Client: A methionine at the very start of the target chain lies in the site I want to cover, among a set of strands and loops. The target is a bacterial glyoxalase/fosfomycin resistance/dioxygenase domain-containing protein.

Its sequence is: MYGIVPVSDLARSLPWFEVFFGRPADEVAGEEHLWQVGVNAWIALDGRDLRARGVGGTMITFGVTDLDDILARLAANDIAHEPVETYGNGVRHVDVNDPDGNTLSLAQAPTP

My starting minibinder, 65 residues long, is: MWVFAFTRRNVAAEGFEEWIKGNEELIKELKELIKKAQEVLENGDDEAFKELKKEFKEFEKKVFS

Predicted starting complex, target first:
Amino acid sequence: MYGIVPVSDLARSLPWFEVFFGRPADEVAGEEHLWQVGVNAWIALDGRDLRARGVGGTMITFGVTDLDDILARLAANDIAHEPVETYGNGVRHVDVNDPDGNTLSLAQAPTP
Amino acid sequence: MWVFAFTRRNVAAEGFEEWIKGNEELIKELKELIKKAQEVLENGDDEAFKELKKEFKEFEKKVFS
């Protein structure tokens, strides 16, 4: 699985995503910077594909187990997030917008 | 951990089908949304892309309810 996030300025977006994921990219392949977010799941930043398709509008949702730690890291690095919503099954959900208008959302199931 | 991605380049998911395993109607809806997303991305239609984002948000709410 590959999710490709087009960005307009790689130098601007790399630090943002390093904070969002809590670490530098796990791999760099050409101009793509990649994080492994699961055993068979990768998210890639691509600053060069924009000439063909434009930027922004990406929607990625991650199922996580450490939501409050992630939000604390975002706040410590001055990254705003939308309000946390709680859905009917107890899932907590939050939207985070990157510099280009891509939405990276976090969803956490209730703890048993 | 699961991930679901709808981007201007591609659509992909990992671990999500396992998460809704046993709900054939939701799995069918997911596959139809992925197919529609691939067609929209091939055509480059910005308005269709915005509408499809709304469909994905509604699908997520259904899964979480």

How does it sit?

Consultant: Every structure and binding change here is a computational prediction, unconfirmed by measurement. The binder's first strand pairs backbone to backbone with target M59, T61 and G63. The following loop meets target I4, the second strand covers target M1, and the third helix runs from target G57 to Y87. Each variant builds on the running best, and its substitutions carry forward only if predicted binding improves.

Client: What does R9V do? In the binder's loop, R9 rests on target I4 and forms a salt bridge with D46.

Consultant: Computed binding is about the same. Valine gives up the salt bridge but touches target I4, P6 and L50, so nonpolar packing may make up the difference.

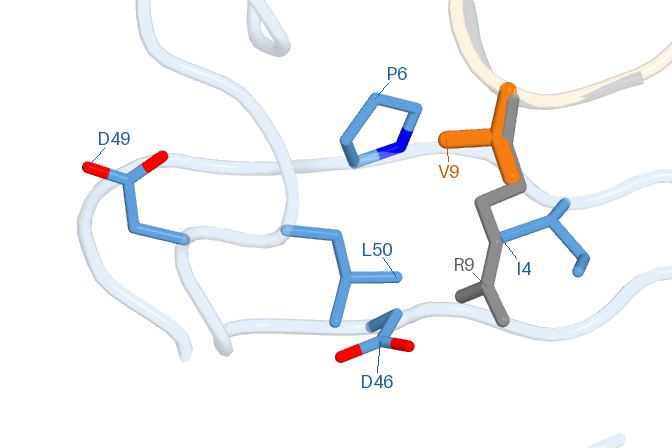
R9V is shown with the old side chain in gray, the new one in orange, and target I4, P6, D46 and L50 in blue. The close-ups each come from a single predicted structure, whose polar contacts are dashed; some don't hold up in repeat predictions, and the text doesn't count them.

Client: And F4A with F64H? Binder F4 pairs with the backbone of target T61, while F64, on the third helix, lies against target Y87, V91 and A107 and bonds through its backbone to N89.

Consultant: The pair is predicted to weaken binding, and no reliable pose emerges. Lost hydrophobic surface at either position could be responsible.

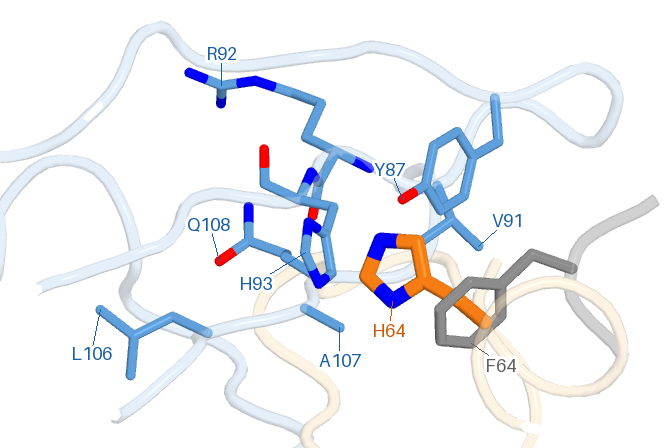
F64H is overlaid on the earlier pose, near target Y87, V91 and A107.

Client: Suppose I combine W2F, V3I and L41A. On the first strand, W2 contacts target T61, F62, G63 and A107, and V3 contacts target M1 and F62. The backbone of L41, in the second helix, bonds to target R53.

Consultant: Predicted affinity hardly moves. Strand pairing survives and isoleucine adds target V37, but phenylalanine misses A107 and alanine only grazes R53. Small gains and losses may cancel.

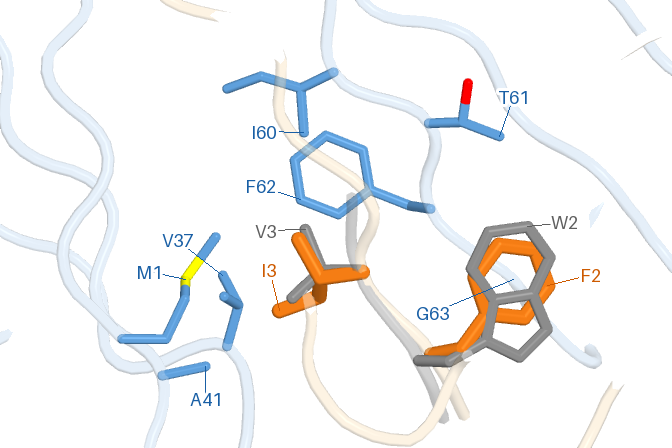
V3I and W2F appear beside target M1, V37, F62 and G63.

Client: What about F6V and F64S? Binder F6 pairs with the backbone of target M59, and F64 covers the target's Y87 patch.

Consultant: This variant is predicted to bind worse, with its placement uncertain. Serine may be too small and polar for that patch, though the valine could also contribute.

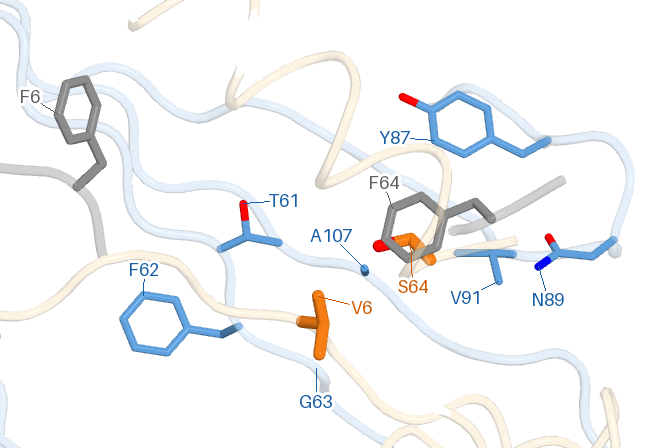
F64S and F6V are laid onto the earlier pose by target T61, Y87 and V91.

Client: Consider E14Y, E60D and F64L. On the second strand, E14 touches target M1, N40 and A41. On the third helix, E60 hydrogen-bonds to target T61, and F64 covers Y87, V91 and A107.

Consultant: Together they are predicted to strengthen binding, so all three enter the running best. Tyrosine lies against target M1, G38 and A41 and bonds to the V39 backbone. Aspartate holds T61 and leucine retains Y87 and A107. Binder S65 gains target Y87, while binder K57 loses its salt bridge to D95. A ring that both packs and hydrogen-bonds plausibly helps, but no substitution is isolated.

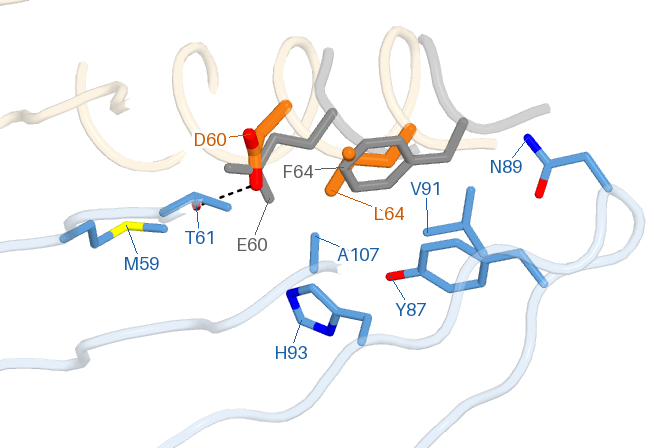
F64L and E60D are drawn with target T61, Y87 and A107.

Client: From there, what of R9A, L41A and L64T? Binder R9 contacts target I4, P6 and D46, L41 brushes target R53, and L64 leans on target Y87 and A107.

Consultant: Computed binding goes down sharply, leaving no trustworthy pose. Shortening all three side chains may remove too much packing at once.

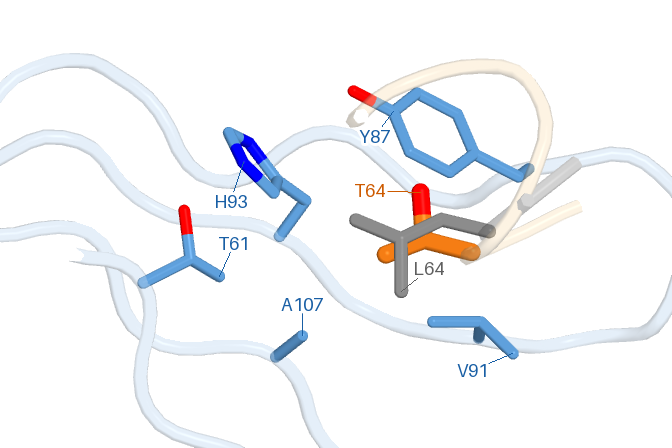
L64T is shown among target Y87, V91 and A107.

Client: How do Y14R, F56Y and S65N fare? Binder Y14 covers target M1 and bonds to V39, F56 on the third helix touches target M59, and the terminal S65 meets target Y87 and N89.

Consultant: Predicted affinity is lower. The new tyrosine bonds to target T61 and asparagine to the G88 backbone, but arginine loses G38 and V39. Binder T7 and R8 also lose their bonds to target I4 and G56. Those losses seem to outweigh the additions.

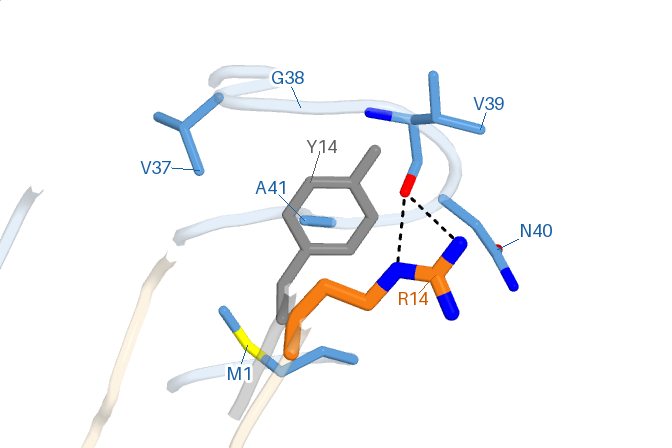
Y14R is seen against target M1, G38, V39 and A41.

Client: And T7I alone? This loop threonine nestles against target I4 and T58 and hydrogen-bonds to the I4 backbone.

Consultant: It is predicted to impair binding severely, and the binder cannot be placed reliably. Isoleucine is branched like threonine but is larger and has no hydroxyl, which suggests this spot needs a compact hydrogen-bonding group.

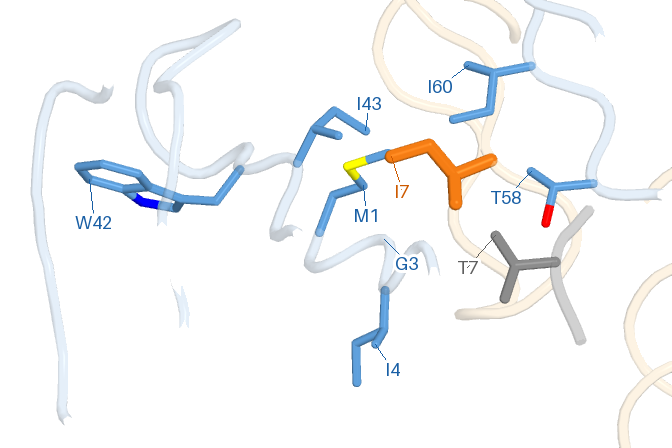
T7I is superimposed on the earlier pose beside target G3, I4 and T58.

Client: Take W2F, Y14D and F56Q. Binder W2 touches target T61, G63 and A107, Y14 spans target M1, G38, V39 and A41, and F56 meets target M59.

Consultant: That variant is predicted to bind far worse, with no dependable pose. W2F appeared earlier in a neutral combination, so suspicion falls more on trading the other two rings for polar groups beside methionines.

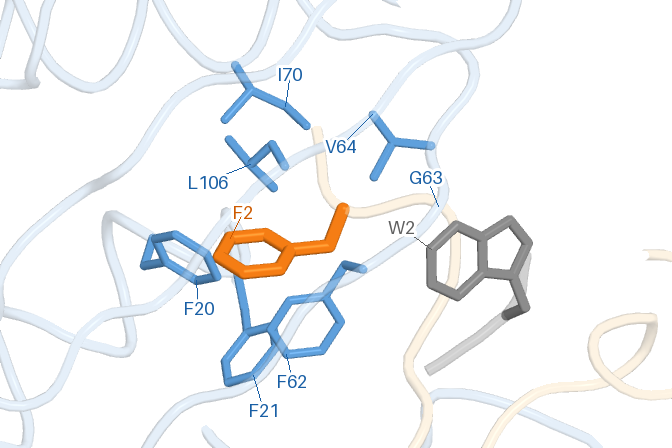
W2F is overlaid on the earlier pose near target F62, G63 and V64.

Client: What happens with V3L, R8F and N10F? Binder V3 sits against target M1, V37 and F62. In the loop, R8 bonds to the target backbone at R53 and G56, and N10 does so at Y2 and I4.

Consultant: Computed binding goes down, and the arrangement is unresolved. Phenylalanine side chains cannot supply those hydrogen bonds, a likely cost, though leucine may share the blame.

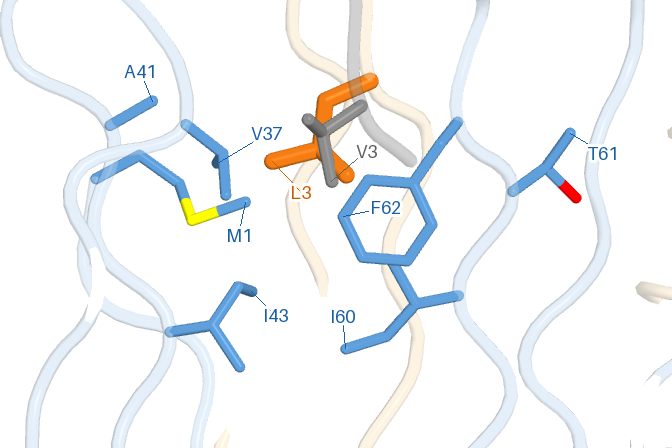
V3L is pictured with target M1, V37 and F62.

Client: How about A5Y, R8N and D45N? On the first strand, A5 touches target I60. Binder R8 grips the target loop from R53 to G56, and D45, in a binder loop, skims target R53.

Consultant: These are predicted to weaken binding. Tyrosine loses I60, N8 shifts to target L50 and R51, and N45 remains peripheral. Salt bridges form to target D95 and E85, yet binder N10 loses its bond to I4. The bulkier strand residue or the shorter loop residue may disturb the fit.

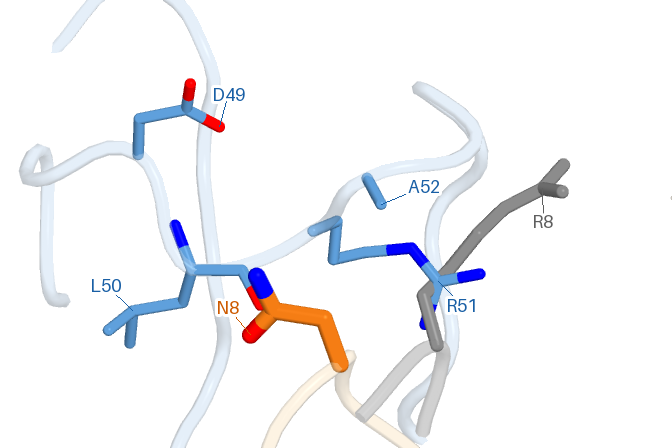
R8N is shown by target L50 and R51, with the old binder laid onto the new pose.

Client: Does D45Q matter by itself? Binder D45 makes only glancing contact with target R53.

Consultant: Predicted affinity is lower, without a clear pose. So faint a contact does not explain the result.

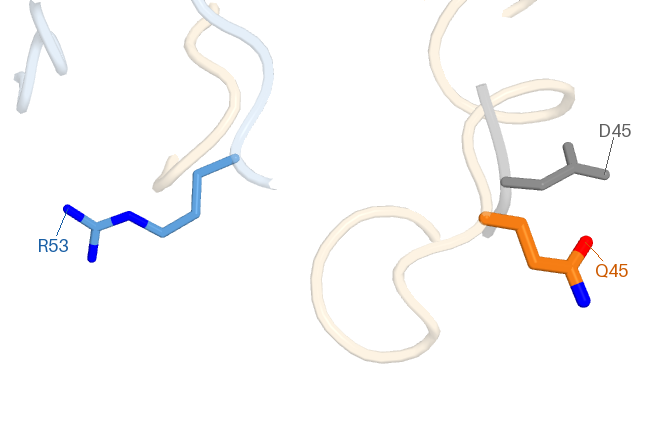
D45Q appears next to target R53.

Client: What about F4D, R8V and D60L? Binder F4 pairs with target T61, D60 hydrogen-bonds to that same threonine, and R8 bonds to target R53 and G56.

Consultant: Computed binding falls steeply, and no pose is credible. Valine and leucine cannot make side-chain hydrogen bonds, and aspartate suits strands poorly, so any of them could hurt.

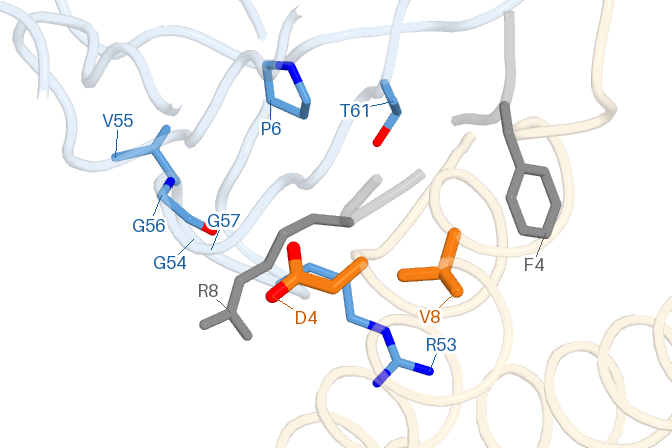
R8V and F4D are laid onto the earlier pose near target R53, G56 and T61.

Client: And F4I, F6S and K53E? The phenylalanines pair with target T61 and M59. Binder K53, on the third helix, touches target M59 and bonds to the G57 backbone.

Consultant: The set is predicted to impair binding greatly, with contacts too uncertain to read. Glutamate cannot donate lysine's hydrogen bond to a carbonyl, and losing both rings may undermine the strand's support.

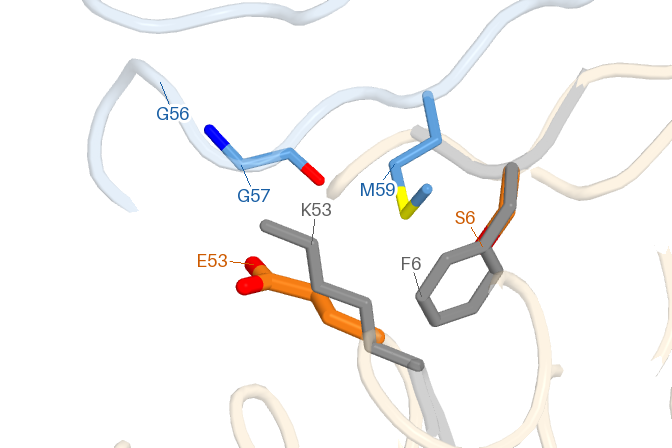
K53E and F6S are drawn with target G56, G57 and M59.

Client: What does R8W do alone? The arginine lies along target R53 and G54, bonding to the backbone at R53 and G56.

Consultant: It is predicted to bind worse. Tryptophan contacts target R51, R53 and G54 but makes neither bond, and binder N10 loses its bond to I4. Packing apparently cannot replace those polar links.

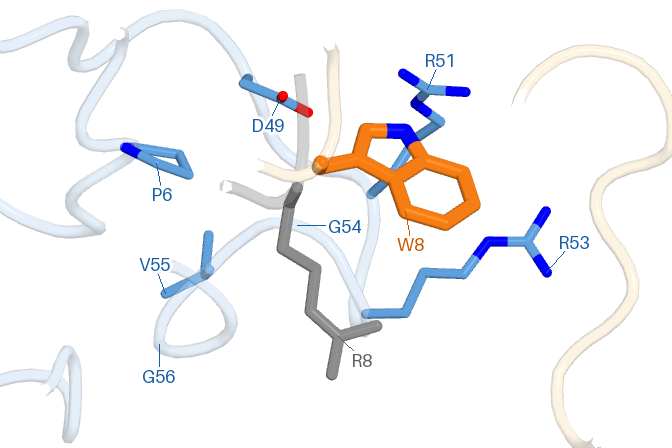
R8W is seen beside target R51, R53, G54 and G56.

Client: And K53R? That binder lysine rests on target G57 and M59, with a hydrogen bond to the G57 backbone.

Consultant: This substitution is predicted to improve binding and joins the running best. Arginine keeps those contacts and adds a hydrogen bond to target T103, probably because its broad guanidinium group can serve both partners. Elsewhere, binder R8 gains target P6, and R9 forms a salt bridge with target D49.

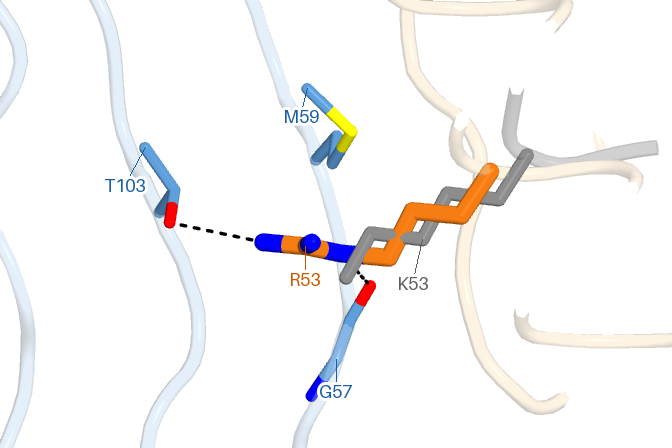
K53R is shown with target G57, M59 and T103.

Client: What about R8P? Binder R8 now touches target P6, G54 and V55 and bonds to the G56 backbone.

Consultant: Computed binding goes down. Proline fits against target P6, R53, G57 and T58 but donates no hydrogen bond, again pointing to the value of the G56 link.

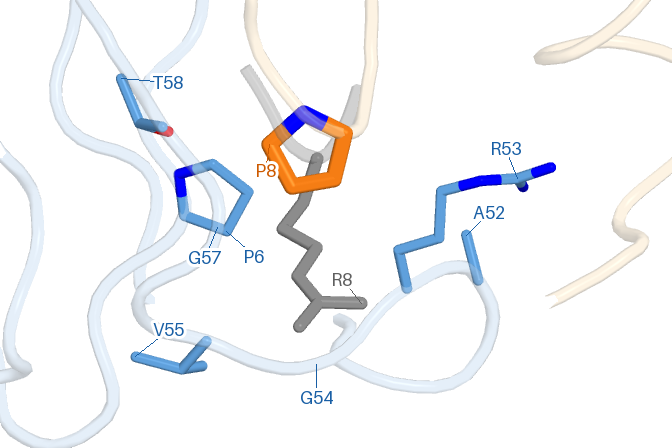
R8P appears among target P6, R53, G57 and T58.

Client: Suppose I make R8M, Y14W and E42D. Binder R8 holds target G56, Y14 covers target M1 and bonds to V39, and E42, on the second helix, just reaches target R53.

Consultant: Predicted affinity is much lower. The new methionine pairs with target M59, suggesting a displaced loop. Tryptophan keeps the packing on target M1, G38 and A41 but lacks the V39 bond, and aspartate has no lasting contact. The loop shift and the missing bond may both count.

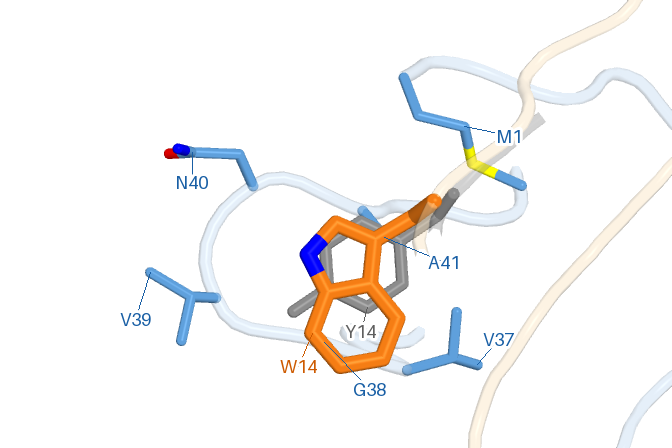
Y14W is pictured against target M1, G38, V39 and A41.

Client: How do F6L and D60E fare? Binder F6 pairs with the backbone of target M59, and D60 touches and hydrogen-bonds to target T61.

Consultant: They are predicted to strengthen binding greatly, and both are kept. Their own contacts stay the same, but binder W19 reaches target V91 and binder K61 forms a salt bridge with E85. Binder R9 lets go of target D49, and L64 of A107. The helices may settle differently against the target, though the direct contacts do not explain so large a gain, and neither substitution can take sole credit.

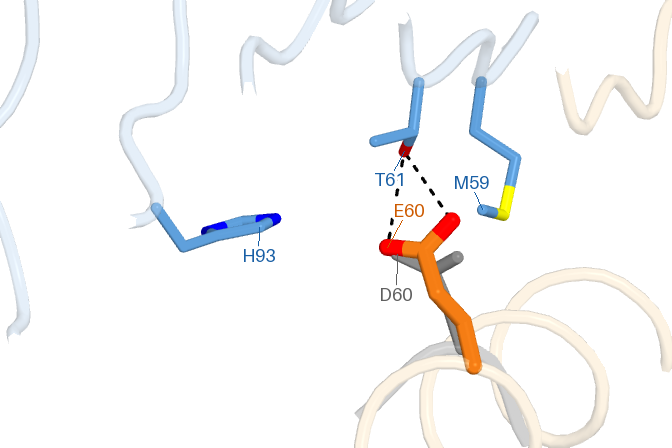
D60E is drawn beside target M59, T61 and H93.

Client: Which design is best overall?

Consultant: That last variant, whose sequence is: MWVFALTRRNVAAYGFEEWIKGNEELIKELKELIKKAQEVLENGDDEAFKELRKEFKEFEKKVLS

It carries F6L, E14Y, K53R and F64L, with position 60 back at its original glutamate. It is predicted to bind far better than the start, and its interface is modelled with confidence.

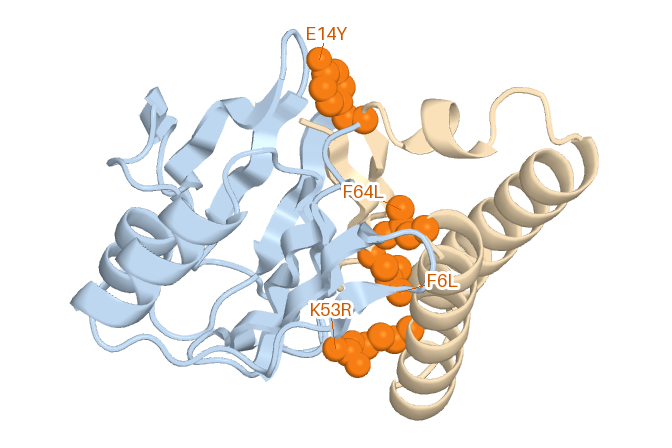
The whole final complex shows the target in pale blue and the binder in pale orange, with side chains that differ from the start as orange spheres.

Client: So what does this target want from a binder?

Consultant: The predictions favor a hydrophobic strand whose positions 2, 4 and 6 pair with target G63, T61 and M59, with leucine at 6 in the best combination. They favor hydrogen-bonding side chains in the next loop, where binder T7, R8 and N10 reach the target backbone. Single substitutions support T7 and R8, whereas the case for N10 is less direct. Position 9 tolerates valine.

On the second strand, they favor tyrosine at 14, covering target M1 while bonding to V39. Along the third helix, they favor arginine at 53 to bridge target G57 and T103, phenylalanine at 56 against M59, an acidic residue at 60 for T61, and leucine at 64 against Y87. Apart from the arginine, these preferences rest on combined substitutions.

The predictions argue against replacing binder T7 or R8 with nonpolar groups and, less certainly, against an acid at 53 or small polar residues at 4, 6, 14 and 64. Added contacts tend not to raise computed binding when they cost hydrogen bonds to the target's backbone.